How does a small antibody domain grip a surface that is mostly acidic, yet has an oily patch in its middle? Positive charge suits the acids and greasy side chains suit the patch, but each is poorly placed if it lands on the other. The target that poses this problem is prefoldin subunit 4 from Plasmodium, part of a chaperone that hands unfolded proteins on to a larger folding machine. The sequence used may be only one domain of it.

Target sequence: MANIRDAKYDLGLDMTVDDQKKIGKFTNLHYKQSLYEQKIKMLKESISNIDSSIDEASLVFDPNDVMLGIGDCFFSVDTEYVEESLEQARNEEIKNLSKLELEYKNLVSEKKKLKTELYAKFGNRIDLN

The binder is a nanobody, numbered sequentially along the chain shown.

Starting binder sequence: QVQLVESGGGSVQAGGSLRLSCAASGRTSDILSMAWFRQAPGKERENVAVITARKSYIYYAESVKGRFTISRDNAKNTVYLQMNSLKPEDTAVYYCAALVRERIGGGGFRRNVYWGQGTQVTVSS

Predicted complex (target, then binder):
């Protein structure tokens, strides 16, 4: 959350409407950064859980369990359906993670730009940490 | 469409060690797990160890726990079986296997198992 500290020099004397908009935008991006970080963490955990599930299913390694017959096709459809569903869910989560990471990178870059501009003008009269 | 080539088999005295290697080629990105199996004369083929592709979860048969170690080198697409404290009952043909997720006609997928040609391990008393 952005803070405007009281100092001997009144920020109102120097602060334009444009400066107020920058502070508001910084505050909004600061809040959104936290939300993105949490979403990214949750997606990474979801992908890790999916990978664990795929691997647990793959520990059962029976060479006589080849699912090529008609009867085996009935069993295999259920098992293979679950595995296919896990792979599809993993691919979707990876796409979502990649999108979020790009948006996060852009958000952090814009936040840094605003922080630099505001500190250049107001110095230690403002706290944007 | 996965090919497996084993190496490292041979003869050793009881208490000795051998290291088996299995190099995978072809569509190795479709491999879900790799394993070692063995078959002694007159016995059924048995699973000895498994290592999974993503998280490297490992299974060992009870008869080899503490003596055998499965590992892999992703850069070489190679799986190893380090066999220590070998016993005459470990004498068998050892097979590398890969569990693979394969496309089937009609857009579905199935599990299939690919096998190497086997390597003889003989442990003398």
């Amino acid at each position: 959350m952005a803070n405007i500290r009281d100092a001997k020099y009144d920020l109102g004397l120097d602060m334009t409407v444009d400066d107020q908009k920058k502070i508001g935008k910084f505050t909004n991006l600061h809040y959104k950064q936290s939300l993105y970080e949490q979403k990214i963490k949750m997606l990474k955990e979801s992908i890790s859980n999916i990978d664990s599930s795929i691997d647990e299913a793959s520990l059962v390694f029976d060479p006589n369990d080849v699912m090529l017959g008609i009867g085996d096709c009935f069993f295999s459809v259920d098992t293979e359906y679950v595995e296919e569903s896990l792979e599809q869910a993993r691919n979707e989560e990876i796409k979502n993670l990649s999108k979020l990471e790009l948006e996060y990178k852009n958000l952090v870059s814009e936040k840094k730009k605003l922080k630099t501009e505001l500190y250049a003008k107001f110095g230690n009269r403002i706290d944007l940490n | 469409q996965v090919q497996l080539v084993e190496s490292g088999g041979g003869s050793v005295q009881a208490g000795g060690s051998l290291r088996l290697s299995c190099a995978a080629s072809g569509r190795t990105s479709d491999i879900l797990s790799m394993a070692w199996f063995r078959q002694a004369p007159g016995k059924e083929r048995e699973n000895v160890a498994v290592i999974t592709a993503r998280k490297s979860y490992i299974y060992y048969a009870e008869s080899v726990k503490g003596r055998f170690t499965i590992s892999r080198d992703n850069a070489k697409n190679t799986v190893y079986l380090q066999m220590n404290s070998l016993k005459p009952e470990d004498t068998a043909v050892y097979y590398c296997a890969a569990l693979v997720r394969e496309r089937i006609g009609g857009g579905g997928f199935r599990r299939n198992v690919y096998w190497g040609q086997g390597t003889q391990v003989t442990v003398s008393s």

On the target, two helices supply Asp51, Asp55, Glu80, Glu83, Glu84 and Glu87, with Arg90 as a lone positive neighbor. Between them lie Leu59, Val60 and Phe61. The binder meets this surface with its three CDR loops and a few framework residues. Structures and outcomes alike are computed; no effect described here has been tested at the bench. Each trial edits the best design so far, called the parent.

Problem. Binder position 54 sits in CDR2. Does the p.Arg54Tyr variant outperform the parent at predicted binding?

Solution. Yes, it is predicted to outperform, and the edit is carried forward. Arg54 forms salt bridges with the target's Asp51 and Glu87 and packs against Asp51 and Ile54, but it also lies near Arg90, a like charge. Tyr54 gives up the salt bridges, keeps the packing and adds contact with Asp55 and Arg90. The backbone hydrogen bond to Asp55 survives. A likely reason is that an uncharged aromatic ring sits more comfortably beside Arg90.

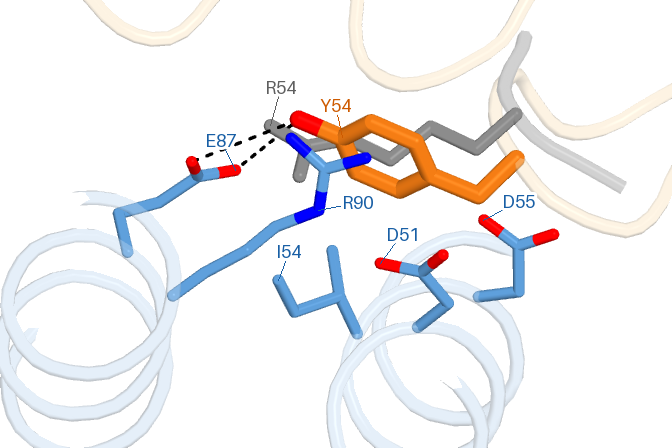
Close-up of p.Arg54Tyr, with the old side chain gray, the new one orange and target residues Asp51, Ile54, Asp55, Glu87 and Arg90 blue. The close-ups each come from a single predicted structure, whose polar contacts are dashed; some don't hold up in repeat predictions, and the text doesn't count them.

Problem. Position 52 is in CDR2 and position 108 in CDR3. Is p.Thr52Tyr+p.Gly108Asn a neutral change as far as predicted binding goes?

Solution. No, it is predicted to be strongly detrimental, and the parent stands. In the parent, Thr52 hydrogen-bonds to the target's Asp55 and packs on Asp55, Ser58 and Leu59, while Gly108 only grazes Glu84. The variant has no reliable modelled placement, so its contacts cannot be read. Tyrosine's bulk at position 52 may be the trouble, but the pair was tried together and the blame cannot be divided.

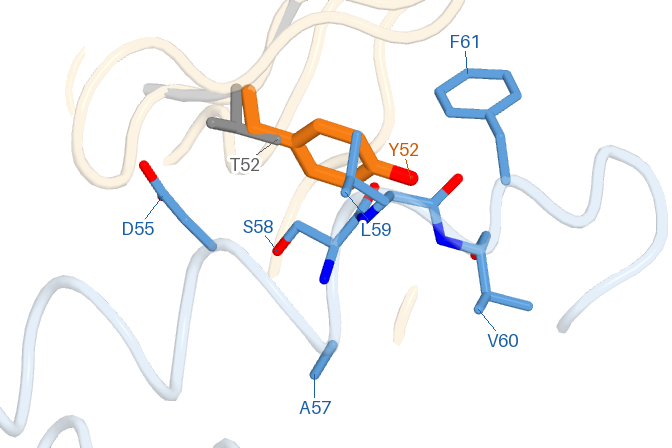
Close-up of p.Thr52Tyr, laid onto the earlier design's pose, with target residues Asp55, Ala57, Ser58, Leu59, Val60 and Phe61.

Problem. Position 54 again, now starting from tyrosine. Does p.Tyr54Ala undermine what the parent already does well against the target?

Solution. Yes, it is predicted to undermine it, and the parent is kept. Tyr54 packs on the target's Asp51, Ile54, Asp55 and Arg90; Ala54 retains only a faint touch on Asp55 and loses the backbone hydrogen bond there. Nearby, Lys55 drops its hydrogen bond to Ser48. Alanine is probably just too small to cover this ground.

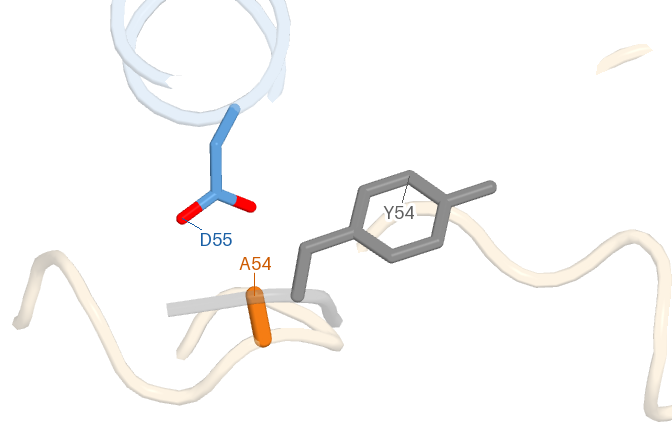
Close-up of p.Tyr54Ala, with the old binder laid onto the new pose and target residue Asp55 shown.

Problem. Position 99 is in CDR3, close to the oily patch. p.Leu99Met: good idea or bad idea for binding?

Solution. Neither, really: predicted binding holds steady, and the parent stays. Leu99 packs on the target's Ser58 and Phe61, and Met99 keeps only Phe61. Both side chains are greasy and similar in size, which probably explains the even result.

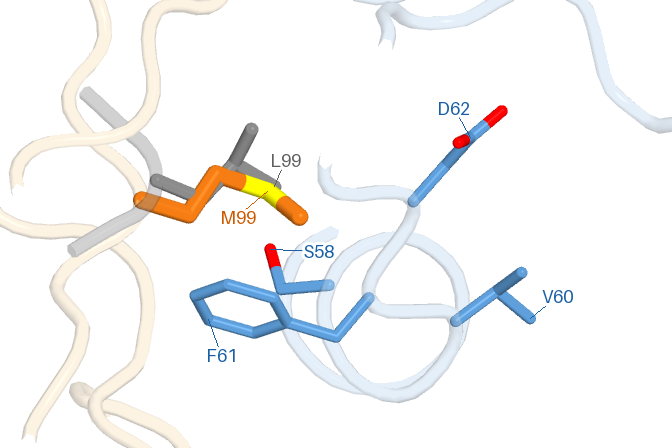
Close-up of p.Leu99Met, with target residues Ser58, Val60, Phe61 and Asp62.

Problem. Positions 99 and 101 are near neighbors in CDR3. Does the p.Leu99Lys+p.Arg101Ala variant outperform the parent at predicted binding?

Solution. Yes, it is predicted to outperform, and both edits are carried forward. Lys99 keeps the packing on the target's Ser58 and Phe61, and adds contact with Glu83, a salt bridge to it and a hydrogen bond to the backbone of Val60. Ala101 still packs on Glu87 but loses Arg101's salt bridge there. Lysine plausibly suits a spot where grease meets acid, with a long chain for one and a charge for the other. The trial does not show how much either edit contributes.

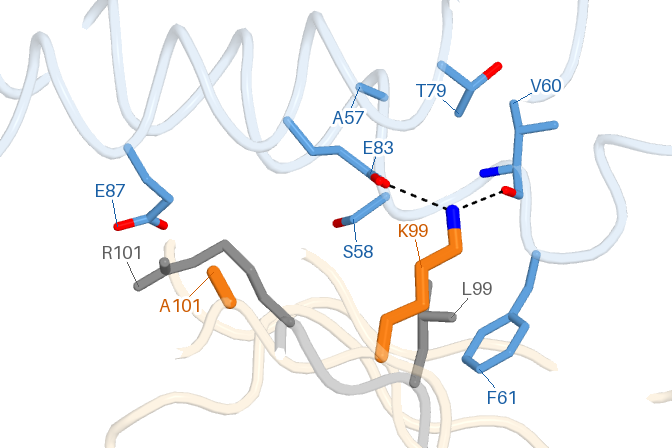
Close-up of p.Leu99Lys+p.Arg101Ala, with target residues Ala57, Ser58, Val60, Phe61, Thr79, Glu83 and Glu87.

Problem. Position 32 is in CDR1 and position 103 in CDR3. Is p.Leu32Asp+p.Arg103Pro a neutral change for predicted binding?

Solution. No, it is predicted to be strongly detrimental, and the parent remains. Leu32 packs on the target's Ile54 and Glu83; Asp32 loses both and makes a backbone hydrogen bond to Ser58. Pro103 loses Arg103's hydrogen bond to Asn91. Tyr54 also lets go of Ile54, Glu87 and Arg90. Adding a negative charge near target acids is a likely cost, though the two edits are not separated here.

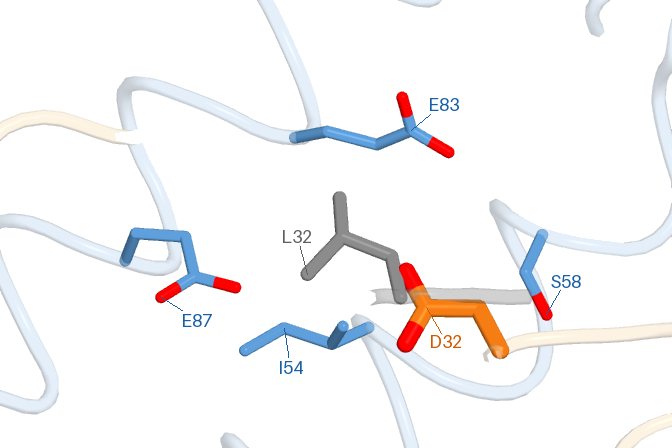
Close-up of p.Leu32Asp, with target residues Ile54, Ser58, Glu83 and Glu87.

Problem. Position 103 in CDR3 is now edited alone. Does p.Arg103Gln undermine what the parent already does well?

Solution. No, it is predicted to keep pace, without improving on the parent, which stays. Arg103's hydrogen bond to the target's Asn91 fades to a glancing contact in Gln103. Elsewhere, Phe109 gains packing on Glu84 and Arg111 a salt bridge with Glu80, which may compensate. The Asn91 bond seems dispensable.

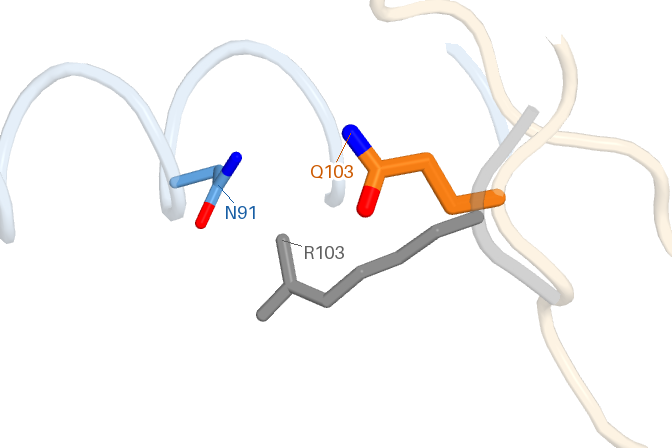
Close-up of p.Arg103Gln, with target residue Asn91.

Problem. Position 32 is in CDR1 and position 50 in CDR2. p.Leu32Glu+p.Val50Tyr: good idea or bad idea for binding?

Solution. Bad idea: predicted binding drops by a large margin, and the parent stays. Leu32 packs on the target's Ile54 and Glu83, and Val50 on Leu59 and Phe61. The variant's position on the target cannot be modelled reliably, so no new contacts can be cited. An acid at 32 would again face like charge, and tyrosine may be too large at 50, but either edit could be responsible.

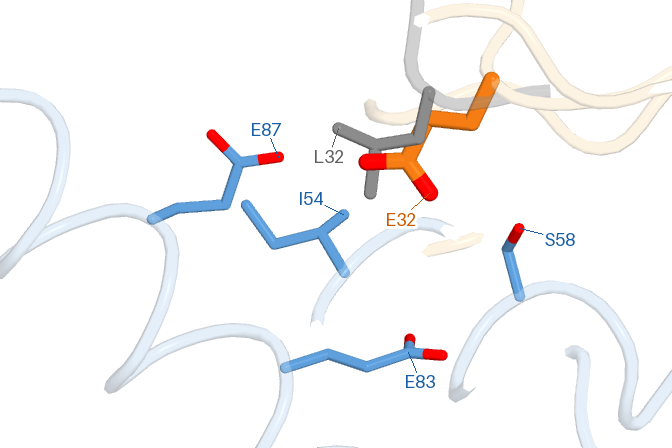
Close-up of p.Leu32Glu, with target residues Ile54, Ser58, Glu83 and Glu87.

Problem. Positions 52 in CDR2 and 108 in CDR3 return with new side chains. Does the p.Thr52Asp+p.Gly108Met variant outperform the parent at predicted binding?

Solution. No, it is predicted to underperform by far, so the parent holds. Thr52 hydrogen-bonds to the target's Asp55 and packs on Asp55 and Leu59; Gly108 merely brushes Gln88. No trustworthy pose emerges for the variant. Asp52 would bring negative charge to Asp55, a plausible reason, though Met108 is not ruled out.

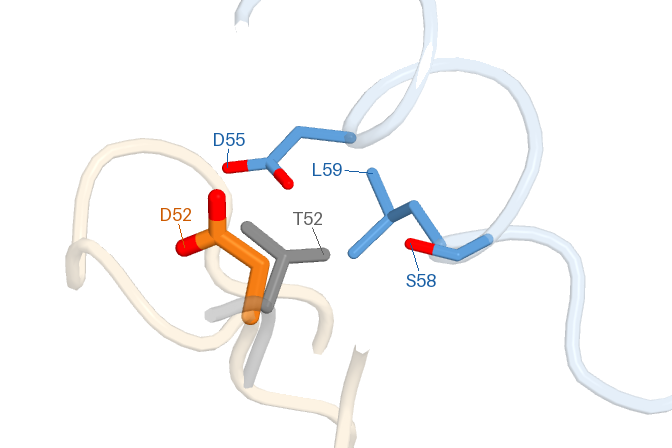
Close-up of p.Thr52Asp, laid onto the earlier design's pose, with target residues Asp55, Ser58 and Leu59.

Problem. Position 32 in CDR1 now receives a positive charge. Is p.Leu32Arg a neutral change as far as predicted binding goes?

Solution. Yes, it is predicted to be neutral, and the parent is retained. Arg32 still packs on the target's Ile54, and exchanges Leu32's contact with Glu83 for packing and a salt bridge with Glu87. Meanwhile Tyr54 loses its own hydrogen bond to Glu87, so the gain and loss may cancel.

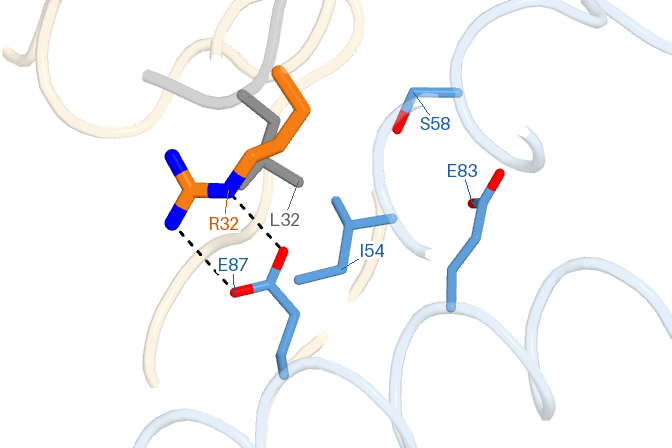
Close-up of p.Leu32Arg, with target residues Ile54, Ser58, Glu83 and Glu87.

Problem. Positions 107 and 110 both lie in CDR3. Does p.Gly107Asn+p.Arg110Gln undermine what the parent already does well?

Solution. No, it is predicted to keep pace, no more, and the parent stays. Gly107 scarcely meets the target's Gln88, whereas Asn107 packs on Gln88 and Asn91 and hydrogen-bonds to Asn91 and to the backbone of Gln88. Position 110 has only a marginal contact with Glu84 before and after. The contacts do not explain why the new bonds bring no predicted gain.

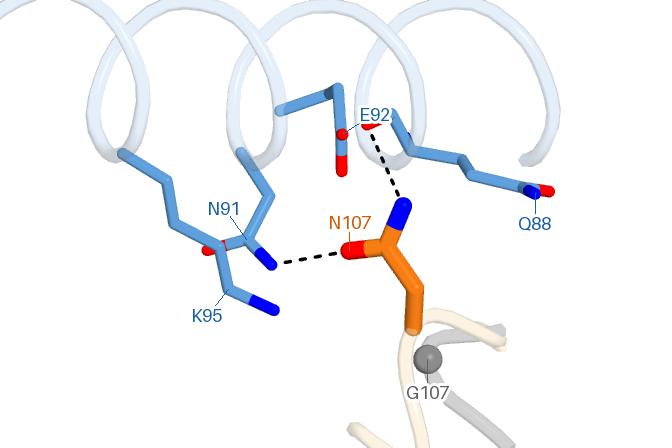
Close-up of p.Gly107Asn, with target residues Gln88, Asn91, Glu92 and Lys95.

Problem. Position 54 in CDR2 is tried with a flexible, greasy side chain. p.Tyr54Met: good idea or bad idea for binding?

Solution. Bad idea: predicted binding drops, and the parent stays. Met54 keeps packing on the target's Asp51 and Asp55 and the backbone hydrogen bond to Asp55. It loses Tyr54's contacts with Ile54 and Arg90 and its hydrogen bond to Glu87. Methionine has neither an aromatic ring nor a hydroxyl, which fits the loss.

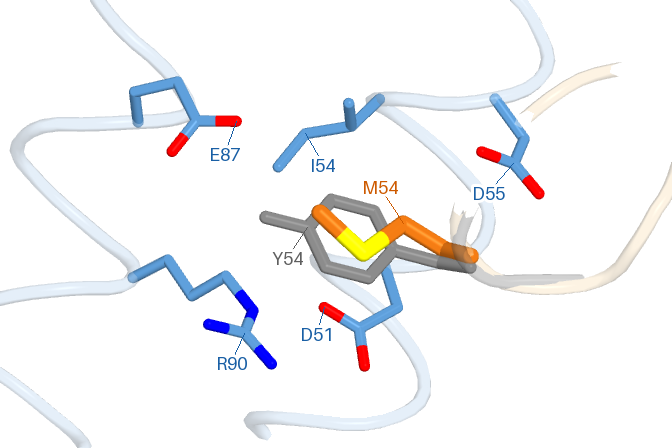
Close-up of p.Tyr54Met, with target residues Asp51, Ile54, Asp55, Glu87 and Arg90.

Problem. Position 98 is in CDR3. Does the p.Ala98His variant outperform the parent at predicted binding?

Solution. No, the two are predicted to perform alike, and the parent stays. Ala98 and His98 each make only slight contact with the target's Phe61, so the edit probably changes little that matters.

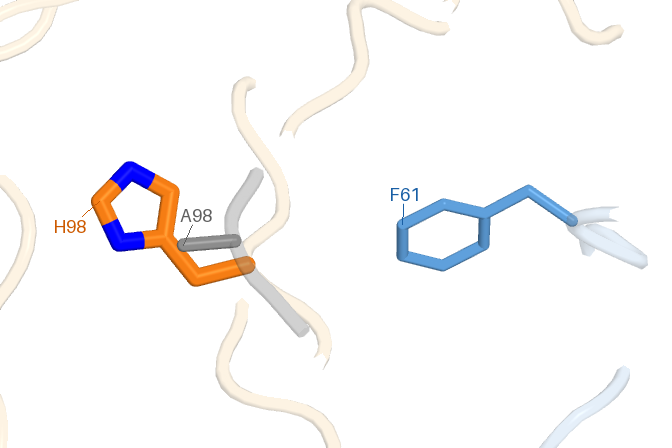
Close-up of p.Ala98His, with target residue Phe61.

Problem. Position 99 in CDR3 has its charge reversed. Is p.Lys99Glu a neutral change for predicted binding?

Solution. No, it is predicted to be strongly detrimental, and the parent is kept. Lys99 packs on the target's Ser58, Phe61 and Glu83, with a salt bridge to Glu83 and a hydrogen bond to the backbone of Val60. The variant cannot be placed with confidence. Glu99 would set negative against negative at Glu83, the likeliest reason, and here a single edit carries the whole effect.

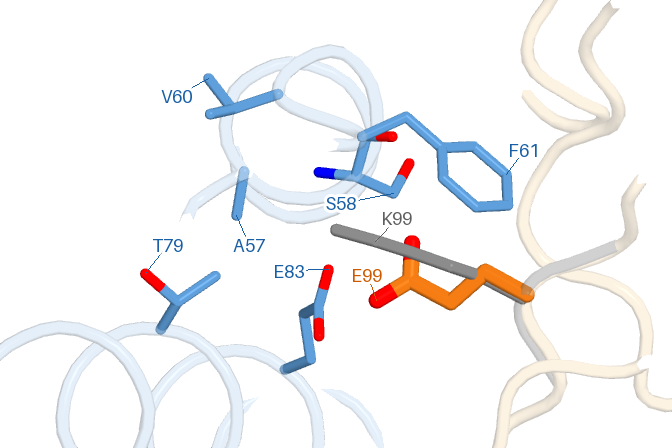
Close-up of p.Lys99Glu, laid onto the earlier design's pose, with target residues Ala57, Ser58, Val60, Phe61, Thr79 and Glu83.

Problem. Positions 52 and 57 are both in CDR2. Does p.Thr52Pro+p.Tyr57Phe undermine what the parent already does well?

Solution. Yes, it is predicted to undermine it severely, and the parent stands. Thr52 hydrogen-bonds to the target's Asp55, and Tyr57 to Ser52 while packing on Ser52, Asp55, Glu56 and Leu59. The variant yields no dependable pose. Neither proline nor phenylalanine has the hydroxyl of the residue it replaces, so both side-chain bonds would go; which matters more is unresolved.

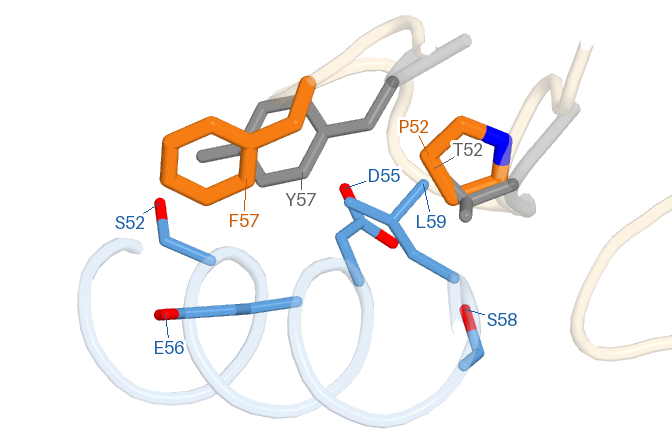
Close-up of p.Thr52Pro+p.Tyr57Phe, with target residues Ser52, Asp55, Glu56, Ser58 and Leu59.

Problem. Position 54 in CDR2 is edited along with position 107 in CDR3. p.Tyr54Leu+p.Gly107Ala: good idea or bad idea for binding?

Solution. Bad idea: predicted binding falls, and the parent remains. Leu54 still packs on the target's Asp51, Ile54 and Asp55 and keeps the backbone hydrogen bond to Asp55, but it loses Arg90 and the hydrogen bond to Glu87. Ala107 makes only weak contact with Glu84 and Gln88. The missing ring and hydroxyl at 54 may explain the drop, though the edits came together.

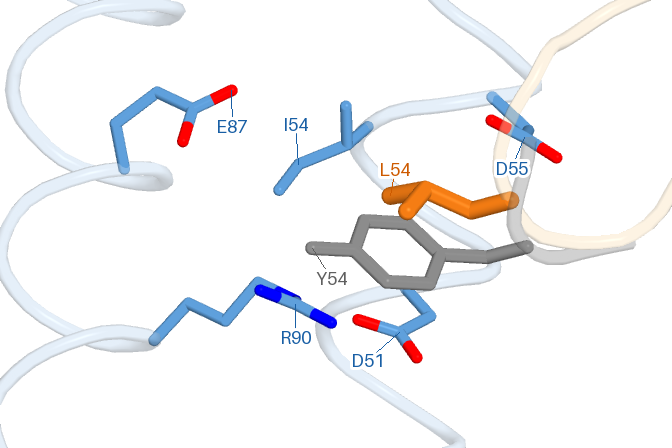
Close-up of p.Tyr54Leu, with target residues Asp51, Ile54, Asp55, Glu87 and Arg90.

Problem. Position 110 in CDR3 is now edited alone. Does the p.Arg110Gln variant outperform the parent at predicted binding?

Solution. No, they are predicted to perform alike, and the parent stays. Arg110 and Gln110 both lie at the edge of contact with the target's Glu84. With so little touching, losing the charge seems to cost nothing.

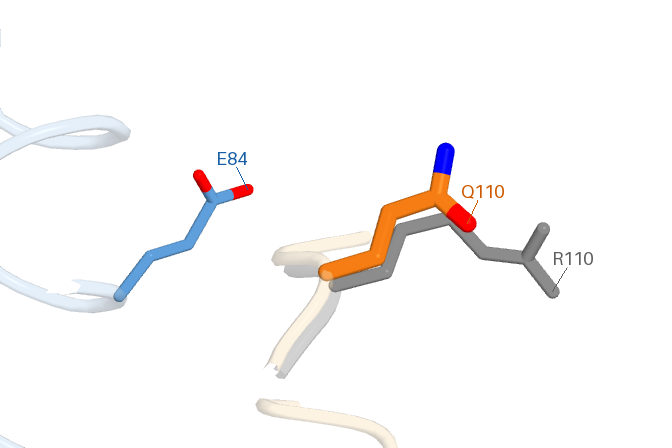
Close-up of p.Arg110Gln, with target residue Glu84.

Problem. Position 108 in CDR3 is edited alone. Is p.Gly108Asp a neutral change as far as predicted binding goes?

Solution. Yes, it is predicted to be neutral, and the parent is unchanged. Gly108 barely reaches the target's Gln88, while Asp108 hydrogen-bonds to it. The contacts do not show why this added bond brings no benefit.

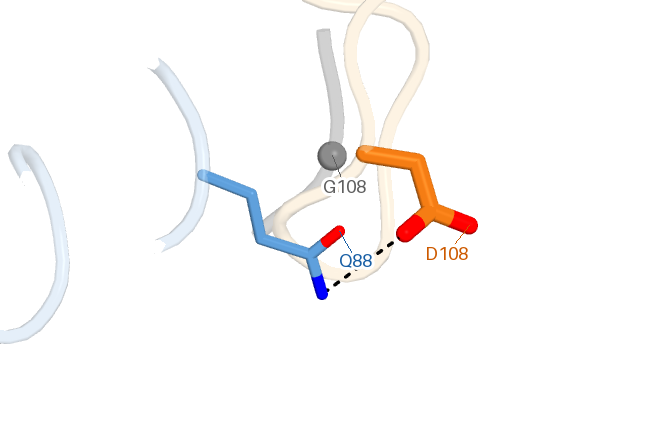
Close-up of p.Gly108Asp, with target residue Gln88.

The best design overall is therefore the start plus p.Arg54Tyr+p.Leu99Lys+p.Arg101Ala. It is predicted to bind far better than the start, with moderate confidence in its modelled interface.

Final binder sequence: QVQLVESGGGSVQAGGSLRLSCAASGRTSDILSMAWFRQAPGKERENVAVITAYKSYIYYAESVKGRFTISRDNAKNTVYLQMNSLKPEDTAVYYCAAKVAERIGGGGFRRNVYWGQGTQVTVSS

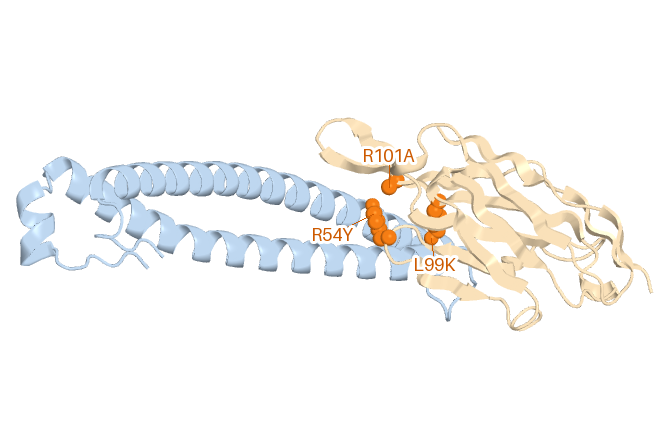
The whole final complex, target pale blue and binder pale orange, with the side chains that differ from the start as orange spheres.

What does this target want from a binder? At position 54, the predictions favor tyrosine, which reaches Ile54, Glu87 and Arg90 together; arginine, alanine and methionine all fare worse, as does leucine in a paired trial. At 99, they favor lysine, which can lie on Phe61 and pair with Glu83. Leucine and methionine serve about equally there, and glutamate is to be avoided. Lysine's advantage over leucine was seen only alongside p.Arg101Ala, so its share is uncertain.

At 52, threonine is the safe choice: tyrosine, aspartate and proline all coincide with large predicted losses, though always with a second edit. At 32, leucine and arginine are predicted to be equals, while both acids appear in failing pairs. Small or greasy residues at 35, 37, 50, 97 and 113 surround Phe61 in the model and are best left alone, though only 50 was edited, and never by itself.

The outer part of CDR3 is more forgiving. Single edits at 98, 103, 108 and 110 leave predicted binding level, even when a hydrogen bond is gained or lost. The broad advice is to keep added negative charge away from the acidic helices, fit the central contacts closely, and not expect an extra polar contact at the rim to improve the prediction.